Recognizing a Greasy Helix Beside a Polar Strand: A Minibinder Against an SRPBCC Family Protein

The target, an SRPBCC family protein from Actinomycetota, poses a mixed chemical problem: a greasy helical surface lies beside strands and loops rich in polar and charged groups. A binder must bury the first without leaving the second unsatisfied. The structures and the verdicts on binding given here are all computed, none measured, so whether any of these designs really binds is unknown.

Target sequence: MKSQRPDKAPVSVTQEIAAAPERIWALVTDLPRMNEWSPENNGGEWSEGATGPALGARFKGKNSNKNRNWSTTVEVIAFDAPTKFAFALRVGKAHWCDWVYEIEPTATGSRVTHSWIDRRGKFTDWLGGIISKVDNRAEHNGKNMAITLAALATTAVSEAH

Starting minibinder: MENPIDIMAKIIQYLVEIELDVAKGKNKKNEEKSDKVIALMKKVADEDEDDLFEISKIAIEILAKEYKDDPEIQKALKKIKKLLEKYKEAN

Computed backbone of the complex, before any changes:
Amino acid sequence: MKSQRPDKAPVSVTQEIAAAPERIWALVTDLPRMNEWSPENNGGEWSEGATGPALGARFKGKNSNKNRNWSTTVEVIAFDAPTKFAFALRVGKAHWCDWVYEIEPTATGSRVTHSWIDRRGKFTDWLGGIISKVDNRAEHNGKNMAITLAALATTAVSEAH
Amino acid sequence: MENPIDIMAKIIQYLVEIELDVAKGKNKKNEEKSDKVIALMKKVADEDEDDLFEISKIAIEILAKEYKDDPEIQKALKKIKKLLEKYKEAN
């Protein structure tokens, strides 16, 4: 019944990056490289028959925070090159969250918005908080997402030349 | 095992083990246990959230009786229960 909370506001971070949208797209969709810019991710692999980014592809990531380690399997739910890439974390029928990248061209590169959409209820919050040692997931994610975009920007600019 | 209370007791037992592993500095072991928790959660994902809170309280009581002579497990169960009540009452 309560698998989703549509009234929760997403957590979003926006950053201008001096690289073409196609460059940003190639980086964010290459999920095995996610550990290069996402502080919580420690690597991963495409899984369950997937070999690369595509709509419906599944990716198993390894994660850590403080003294906690856990795995997640996400599914690509939006793959609109080069403007929108999103993946969902589901546990059984429970839809925990979505991660979204939106890439808009600008005169000097791209404007990248990274969003986290929280769909969890109170019980799932309790369970997830114990697994990950995070008391305020929205605040924690906002900080990590800002770090993610800053690191992504550095990589995107470095590799563009 | 189809009984939601038994499934939740297994989940909470893994959560206790994760807390004990962390306290002992055995952090790399908790990924496997966390993955087992997630797999078990798939089996009770259809339950109403209020029922999951009640089932969890019952499972904690079962484990507290089973491990009545283990003070480290008792301490971990009290911590987990306190957090469960906090999250249930959050607005």
């Amino acid at each position: 019944m309560k698998s989703q909370r549509p009234d929760k506001a997403p957590v979003s971070v926006t950053q201008e990056i001096a690289a073409a949208p196609e460059r940003i797209w190639a980086l964010v969709t290459d999920l095995p490289r996610m550990n290069e810019w996402s502080p919580e991710n420690n690597g991963g692999e495409w899984s369950e028959g997937a070999t690369g980014p595509a709509l419906g592809a599944r990716f198993k990531g390894k994660n850590s925070n403080k003294n906690r380690n856990w795995s997640t399997t996400v599914e690509v739910i939006a793959f609109d090159a080069p403007t929108k890439f999103a993946f969902a974390l589901r546990v059984g029928k429970a839809h925990w969250c979505d991660w979204v990248y939106e890439i808009e061209p600008t005169a000097t590169g791209s404007r990248v918005t990274h969003s986290w959409i929280d769909r969890r209820g109170k019980f799932t919050d309790w369970l997830g908080g114990i697994i990950s040692k995070v008391d305020n997931r929205a605040e924690h994610n906002g900080k990590n997402m800002a770090i993610t975009l800053a690191a992504l920007a550095t990589t995107a600019v470095s590799e563009a030349h | 095992m189809e009984n939601p209370i038994d499934i939740m007791a297994k989940i909470i037992q893994y959560l206790v083990e994760i807390e004990l592993d962390v306290a002992k500095g055995k952090n790399k072991k908790n990924e496997e246990k966390s993955d087992k928790v997630i797999a078990l959660m798939k089996k009770v994902a259809d339950e109403d959230e209020d029922d999951l809170f009640e089932i969890s309280k019952i499972a904690i009581e079962i484990l507290a009786k089973e491990y009545k002579d283990d003070p480290e497990i008792q301490k971990a169960l009290k911590k987990i229960k306190k957090l469960l009540e906090k999250y249930k009452e959050a607005n």

On the target, F123, W126, L127, I130 and I131 form the greasy helical part, with W70, V91 and W96 on nearby strands. Around them lie N67, N69 and S71, the basic residues K62, R68, K93 and K122, and the acid D125. The binder answers with four helices. Its helices 1 and 2 cover much of the greasy surface and the polar strand, helix 3 sets E49, L52 and F53 against K122 and F123, and helix 4 lays I80, L83, L84 and Y87 along W126 and its neighbors. Each mutant below is compared with the working design, which at first is the starting sequence.

1. The first mutant is I80V, on helix 4. For this variant, predicted binding affinity holds steady, and the working design keeps I80. The isoleucine packs on the target's W126, and the valine does the same. Both are greasy and similar in size, which probably explains the small effect, even though the backbone hydrogen bond from the binder's N27 to N69 is no longer seen.

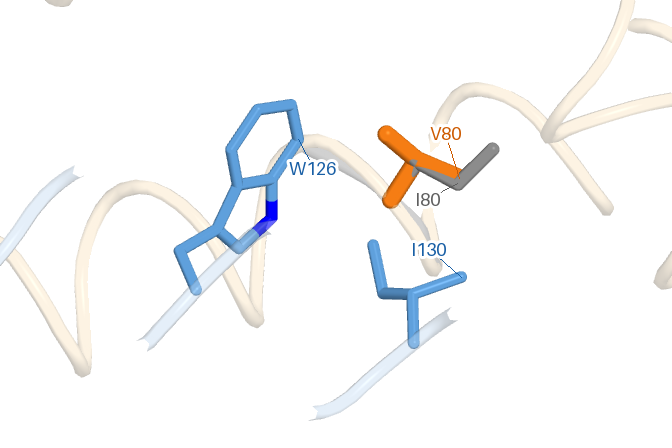
I80V beside the target's W126 and I130, with the old side chain in gray, the new one in orange and the target's residues in blue. The close-ups each come from a single predicted structure, whose polar contacts are dashed; the text counts only contacts that most of the models share.

2. The next substitution, L84F, is also on helix 4. Once it is made, binding to the target is expected to decrease greatly relative to the working design, which retains L84. The leucine packs on W126, and so does the phenylalanine. The listed contacts therefore do not explain the fall.

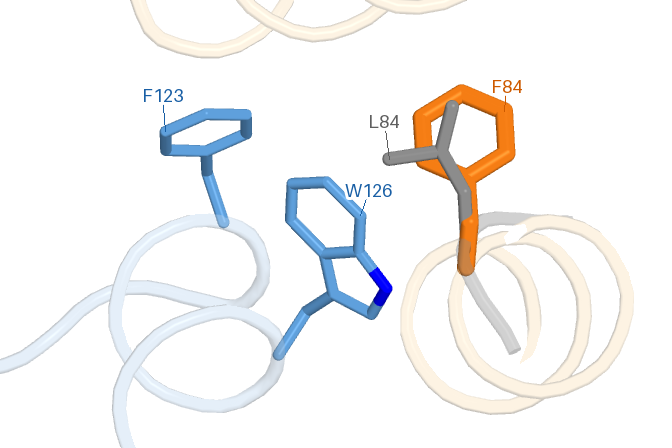
L84F beside the target's F123 and W126.

3. This mutant joins M8F on helix 1, S34T on helix 2 and L83F on helix 4. The model's note on the trio is that it greatly weakens affinity for the target, so none is carried forward. Before the change, M8 packs on F123, S34 hydrogen-bonds to the backbone of N69 and packs on W70, and L83 packs on I130. None of the replacements is placed with confidence, and the loss cannot be assigned to any one of them.

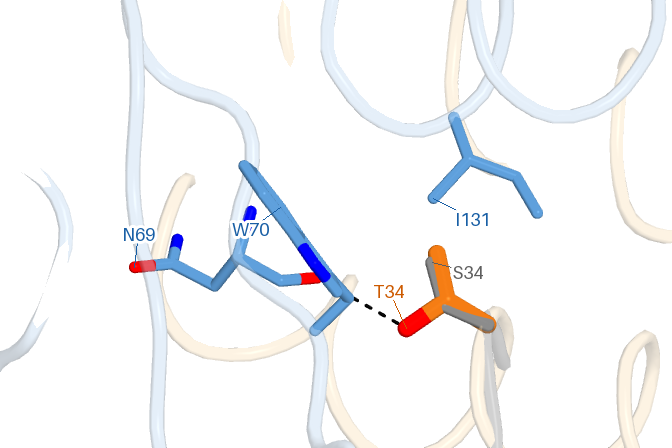
S34T beside the target's N69, W70 and I131.

4. S34N now stands alone at the helix 2 position. The model says it weakens the interface with the target, and S34 stays. The asparagine keeps the serine's hydrogen bond to the backbone of N69 and its packing on W70, and it adds a hydrogen bond to the backbone of I131 and packing there. On contacts alone it looks richer, so its poorer standing goes unexplained.

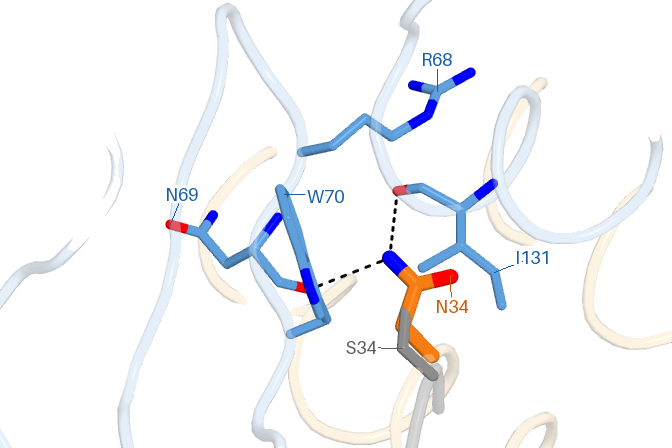
S34N beside the target's R68, N69, W70 and I131.

5. E49L on helix 3 is combined with Y87R and A90T on helix 4. Predicted affinity after this set stands far below that of the working design, which is unchanged. E49 hydrogen-bonds to the backbone of K122 and F123; L49 only packs on F123. R87 gains salt bridges with D125 and D135, while residue 90 has no steady target contact before or after. The lost polar contacts at 49 may matter, but this mutant cannot separate them from the other changes.

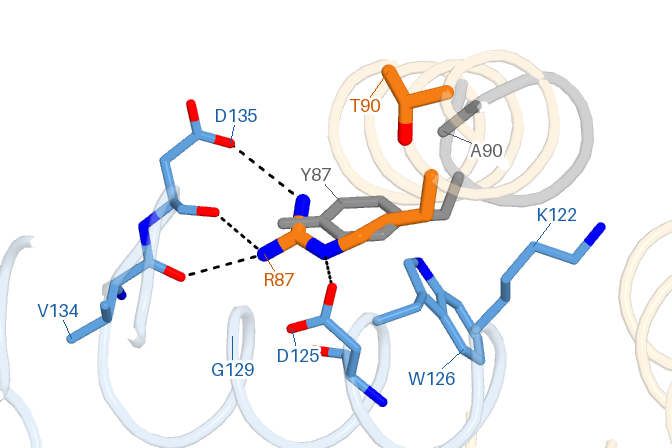
Y87R and A90T beside the target's K122, D125, W126, G129, V134 and D135.

6. What is modeled here is E49S alone, and it appears to impair binding to the target severely, so E49 remains. The serine makes only slight contact with F123, and the glutamate's hydrogen bonds to the backbone of K122 and F123 are gone, as is its packing on G121. The shorter, uncharged side chain probably cannot replace what the glutamate supplies.

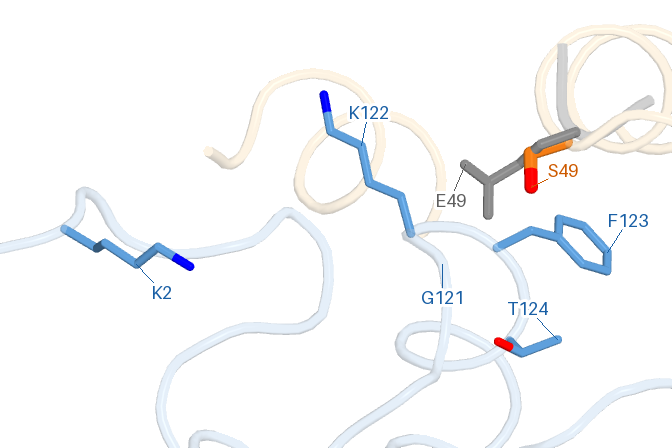
E49S beside the target's K2, G121, K122, F123 and T124.

7. N27Q, E49L and L83S are made together. For this variant, predicted binding affinity declines sharply, and all three are set aside. Q27 keeps its packing on N67 and its backbone hydrogen bond to N69 but loses the side-chain hydrogen bond to N67. L49 packs on K122 and F123 without the glutamate's hydrogen bonds. S83 exchanges packing on I130 for a hydrogen bond to W126. The result agrees with a need for a polar, acidic group at 49, though the other two changes may share in the loss.

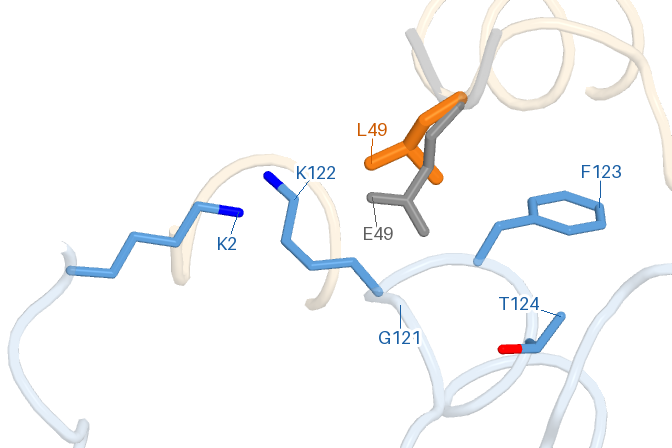
E49L beside the target's K2, G121, K122, F123 and T124.

8. I11E puts an acid on helix 1. With it, binding is expected to decrease greatly relative to the working design, which keeps I11. The isoleucine only grazes L127, and the glutamate has no confidently modeled position. A likely reason is that a charged group is costly beside a greasy residue such as L127.

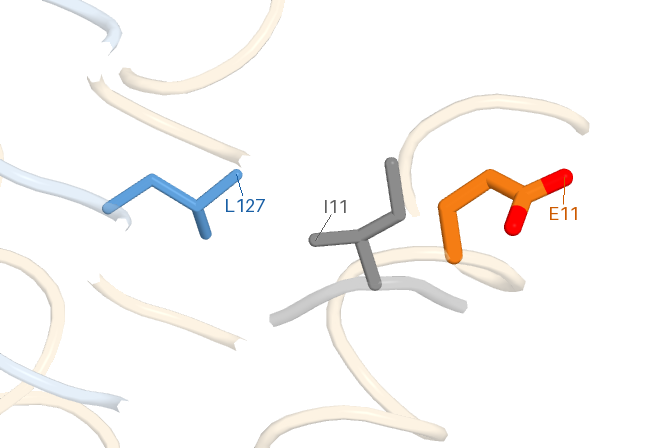
I11E, laid onto the earlier design's pose, beside the target's L127.

9. I38F enlarges a greasy side chain on helix 2. The model's note on this one is that it improves affinity for the target, and F38 enters the working design. The isoleucine packs on V91; the phenylalanine packs on V91 and also on W70, W96 and I131. The larger aromatic ring probably covers more of this greasy, tryptophan-rich pocket. The hydrogen bond from D35 to the S71 side chain is lost along the way.

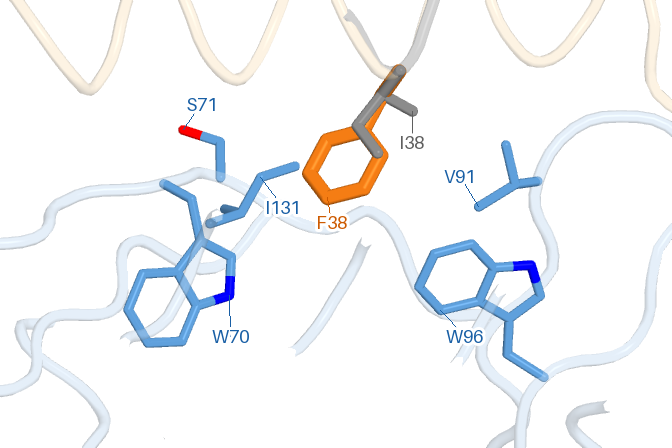
I38F beside the target's W70, S71, V91, W96 and I131.

10. V22I, E31Q and F53Y are tried together on the F38 background. The model says they greatly weaken the interface with the target, and none is kept. I22 still packs on N67 and R68, and Q31 still packs on N69 and W70 and hydrogen-bonds to S71. Y53, however, loses the phenylalanine's packing on K122 and F123. That is the clearest local loss, but the mutant does not isolate it.

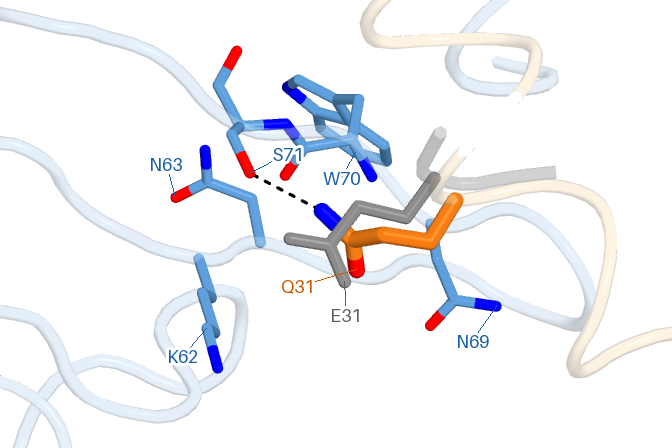
E31Q beside the target's K62, N63, N69, W70 and S71.

11. N30H and V37L on helix 2 are joined by E47R in a loop. Predicted affinity after these changes stands far below that of the working design, which stays as it was. N30 hydrogen-bonds to the backbone of N67 and N69 and to the N69 side chain; H30 keeps only the bond to the N69 backbone, while packing on R68 and N69. L37 holds the valine's contacts with L127 and I131, and R47 touches nothing steadily. The thinner hydrogen bonding at 30 may contribute, though the changes came together.

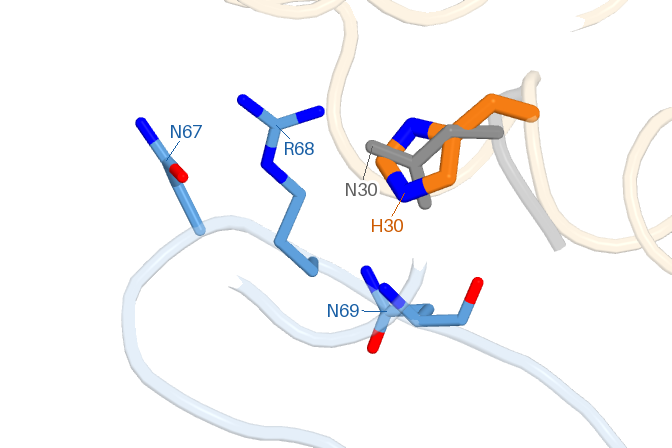
N30H beside the target's N67, R68 and N69.

12. This mutant carries N27T on helix 2 with F53D and S56W on helix 3. It appears to impair binding to the target severely in the model, and it is not carried forward. T27 retains packing on N67 and the backbone hydrogen bond to N69 but not the side-chain bond to N67. D53 loses the phenylalanine's contacts with K122 and F123, while W56 gains packing on F123. Swapping a greasy ring for a charge at 53 is a plausible cost, not an isolated one.

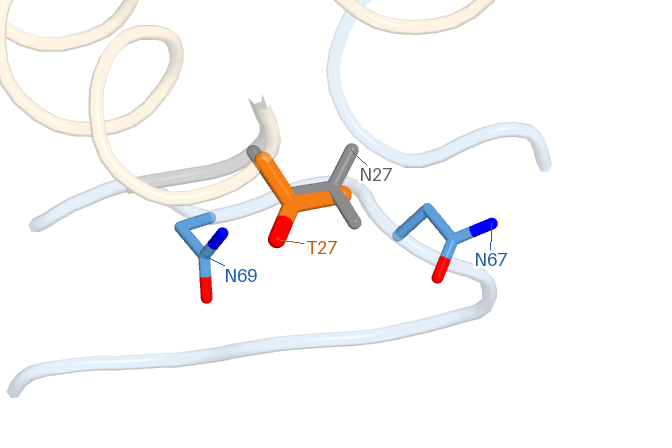
N27T beside the target's N67 and N69.

13. K88W stands alone on helix 4. For this variant, predicted binding affinity declines, and K88 is retained. The lysine barely meets K122, whereas the tryptophan packs on it. Elsewhere, L15 no longer packs on W126, nor L84 on F123, and the backbone hydrogen bond from A90 to K122 disappears. Those losses may outweigh the local gain.

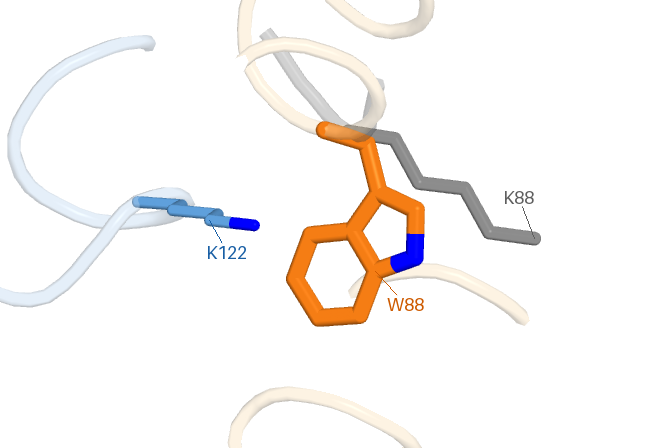
K88W beside the target's K122.

14. Y87R is now tested by itself. Binding is expected to stay level with that of the working design, which keeps Y87. The tyrosine packs on D125 and W126. The arginine still packs on W126, forms salt bridges with D125 and D135, and hydrogen-bonds to the backbone of D135. Its positive charge suits these acids, which probably offsets the loss of the aromatic ring.

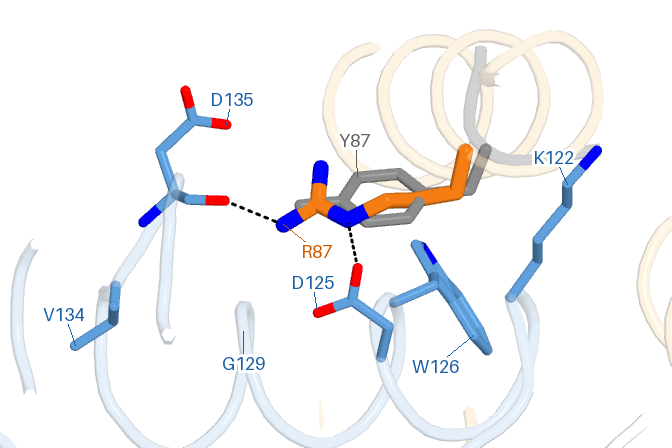
Y87R beside the target's K122, D125, W126, G129, V134 and D135.

15. M8V and L15M on helix 1 are combined with K42D on helix 2. The model's note on the set is that it improves affinity for the target, and all three join F38 in the working design. V8 gives up the methionine's packing on F123, and M15 keeps L127 and I130 but not W126. D42 loses V91, still packs on G92, and gains a hydrogen bond to the backbone of K93. An acid near that lysine is a sensible match of charge, but the gain belongs to the set, not to any one member.

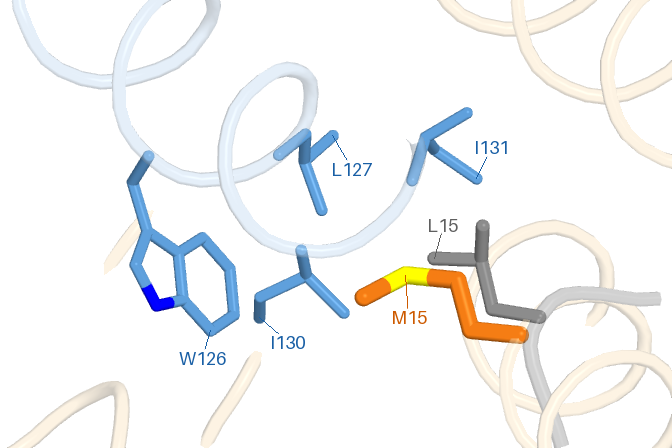
L15M beside the target's W126, L127, I130 and I131.

16. E47D, E49L and L83R come together. The model says they greatly weaken the interface with the target, and the working design is unchanged. R83 looks well supplied: it forms a salt bridge with D135, hydrogen-bonds to the backbone of G129 and V134, and packs on G129 and I130. D47 only brushes K2. L49 has no steady contact, so the hydrogen bonds of E49 to K122 and F123 are lost again, a likely contributor given the result for E49S.

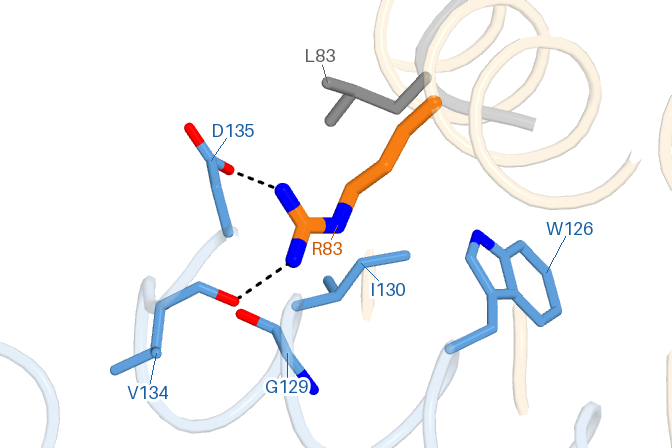
L83R beside the target's W126, G129, I130, V134 and D135.

17. Y87N shortens the helix 4 side chain. Predicted affinity after it stands below that of the working design, and Y87 stays. The tyrosine packs on K122, D125 and W126 and hydrogen-bonds to D125 and to the backbone of K122; the asparagine keeps only the packing on W126. A smaller side chain without a charge probably cannot make up for this, whereas the arginine tried earlier had its salt bridges.

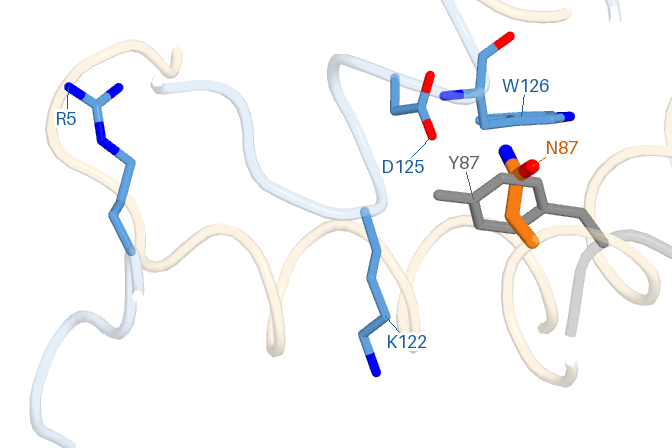
Y87N beside the target's R5, K122, D125 and W126.

The best design overall is the one carrying M8V, L15M, I38F and K42D, and it is predicted to bind far better than the starting minibinder.

Final sequence: MENPIDIVAKIIQYMVEIELDVAKGKNKKNEEKSDKVFALMDKVADEDEDDLFEISKIAIEILAKEYKDDPEIQKALKKIKKLLEKYKEAN

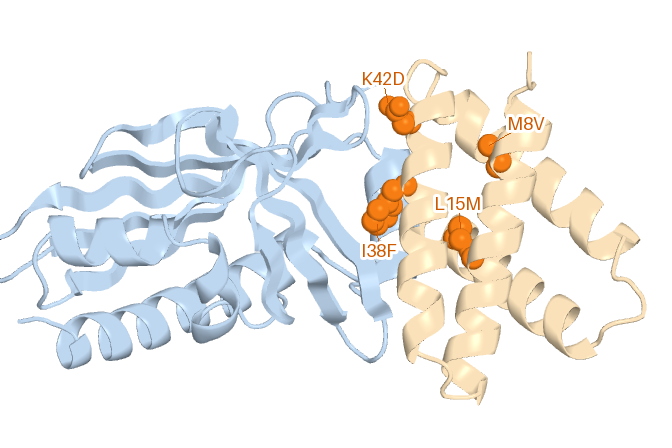
The whole final complex, with the target in pale blue, the binder in pale orange and the side chains that differ from the start shown as orange spheres.

What this target wants from a binder, so far as the predictions show, is a greasy core with well-placed polar contacts at its edge. At 38 they favor a large aromatic side chain, which meets W70, W96 and I131. At 49 they favor glutamate, which hydrogen-bonds to the backbone of K122 and F123: serine alone is predicted to be far worse, and every set containing leucine there falls too. At 87 a side chain that engages D125 as well as W126 serves best, either tyrosine or arginine, while asparagine falls short.

Along helix 1, position 11 should stay greasy, since glutamate is strongly disfavored. On helix 4, position 80 accepts isoleucine or valine against W126, but leucine is preferred to phenylalanine at 84, and lysine to tryptophan at 88. Serine is the better choice at 34, although the contacts do not say why.

Other lessons are more tentative because the edits came in groups. Phenylalanine at 53, asparagine at 27 and 30, and leucine at 83 are sensible to keep, since every set that altered them fared far worse. Aspartate at 42, near K93, belongs to a set that gained, but its own share is unknown. The predictions advise against putting a charge into the greasy contact around L127, giving up the polar contacts of E49, or judging a substitution only by the new contacts it appears to make.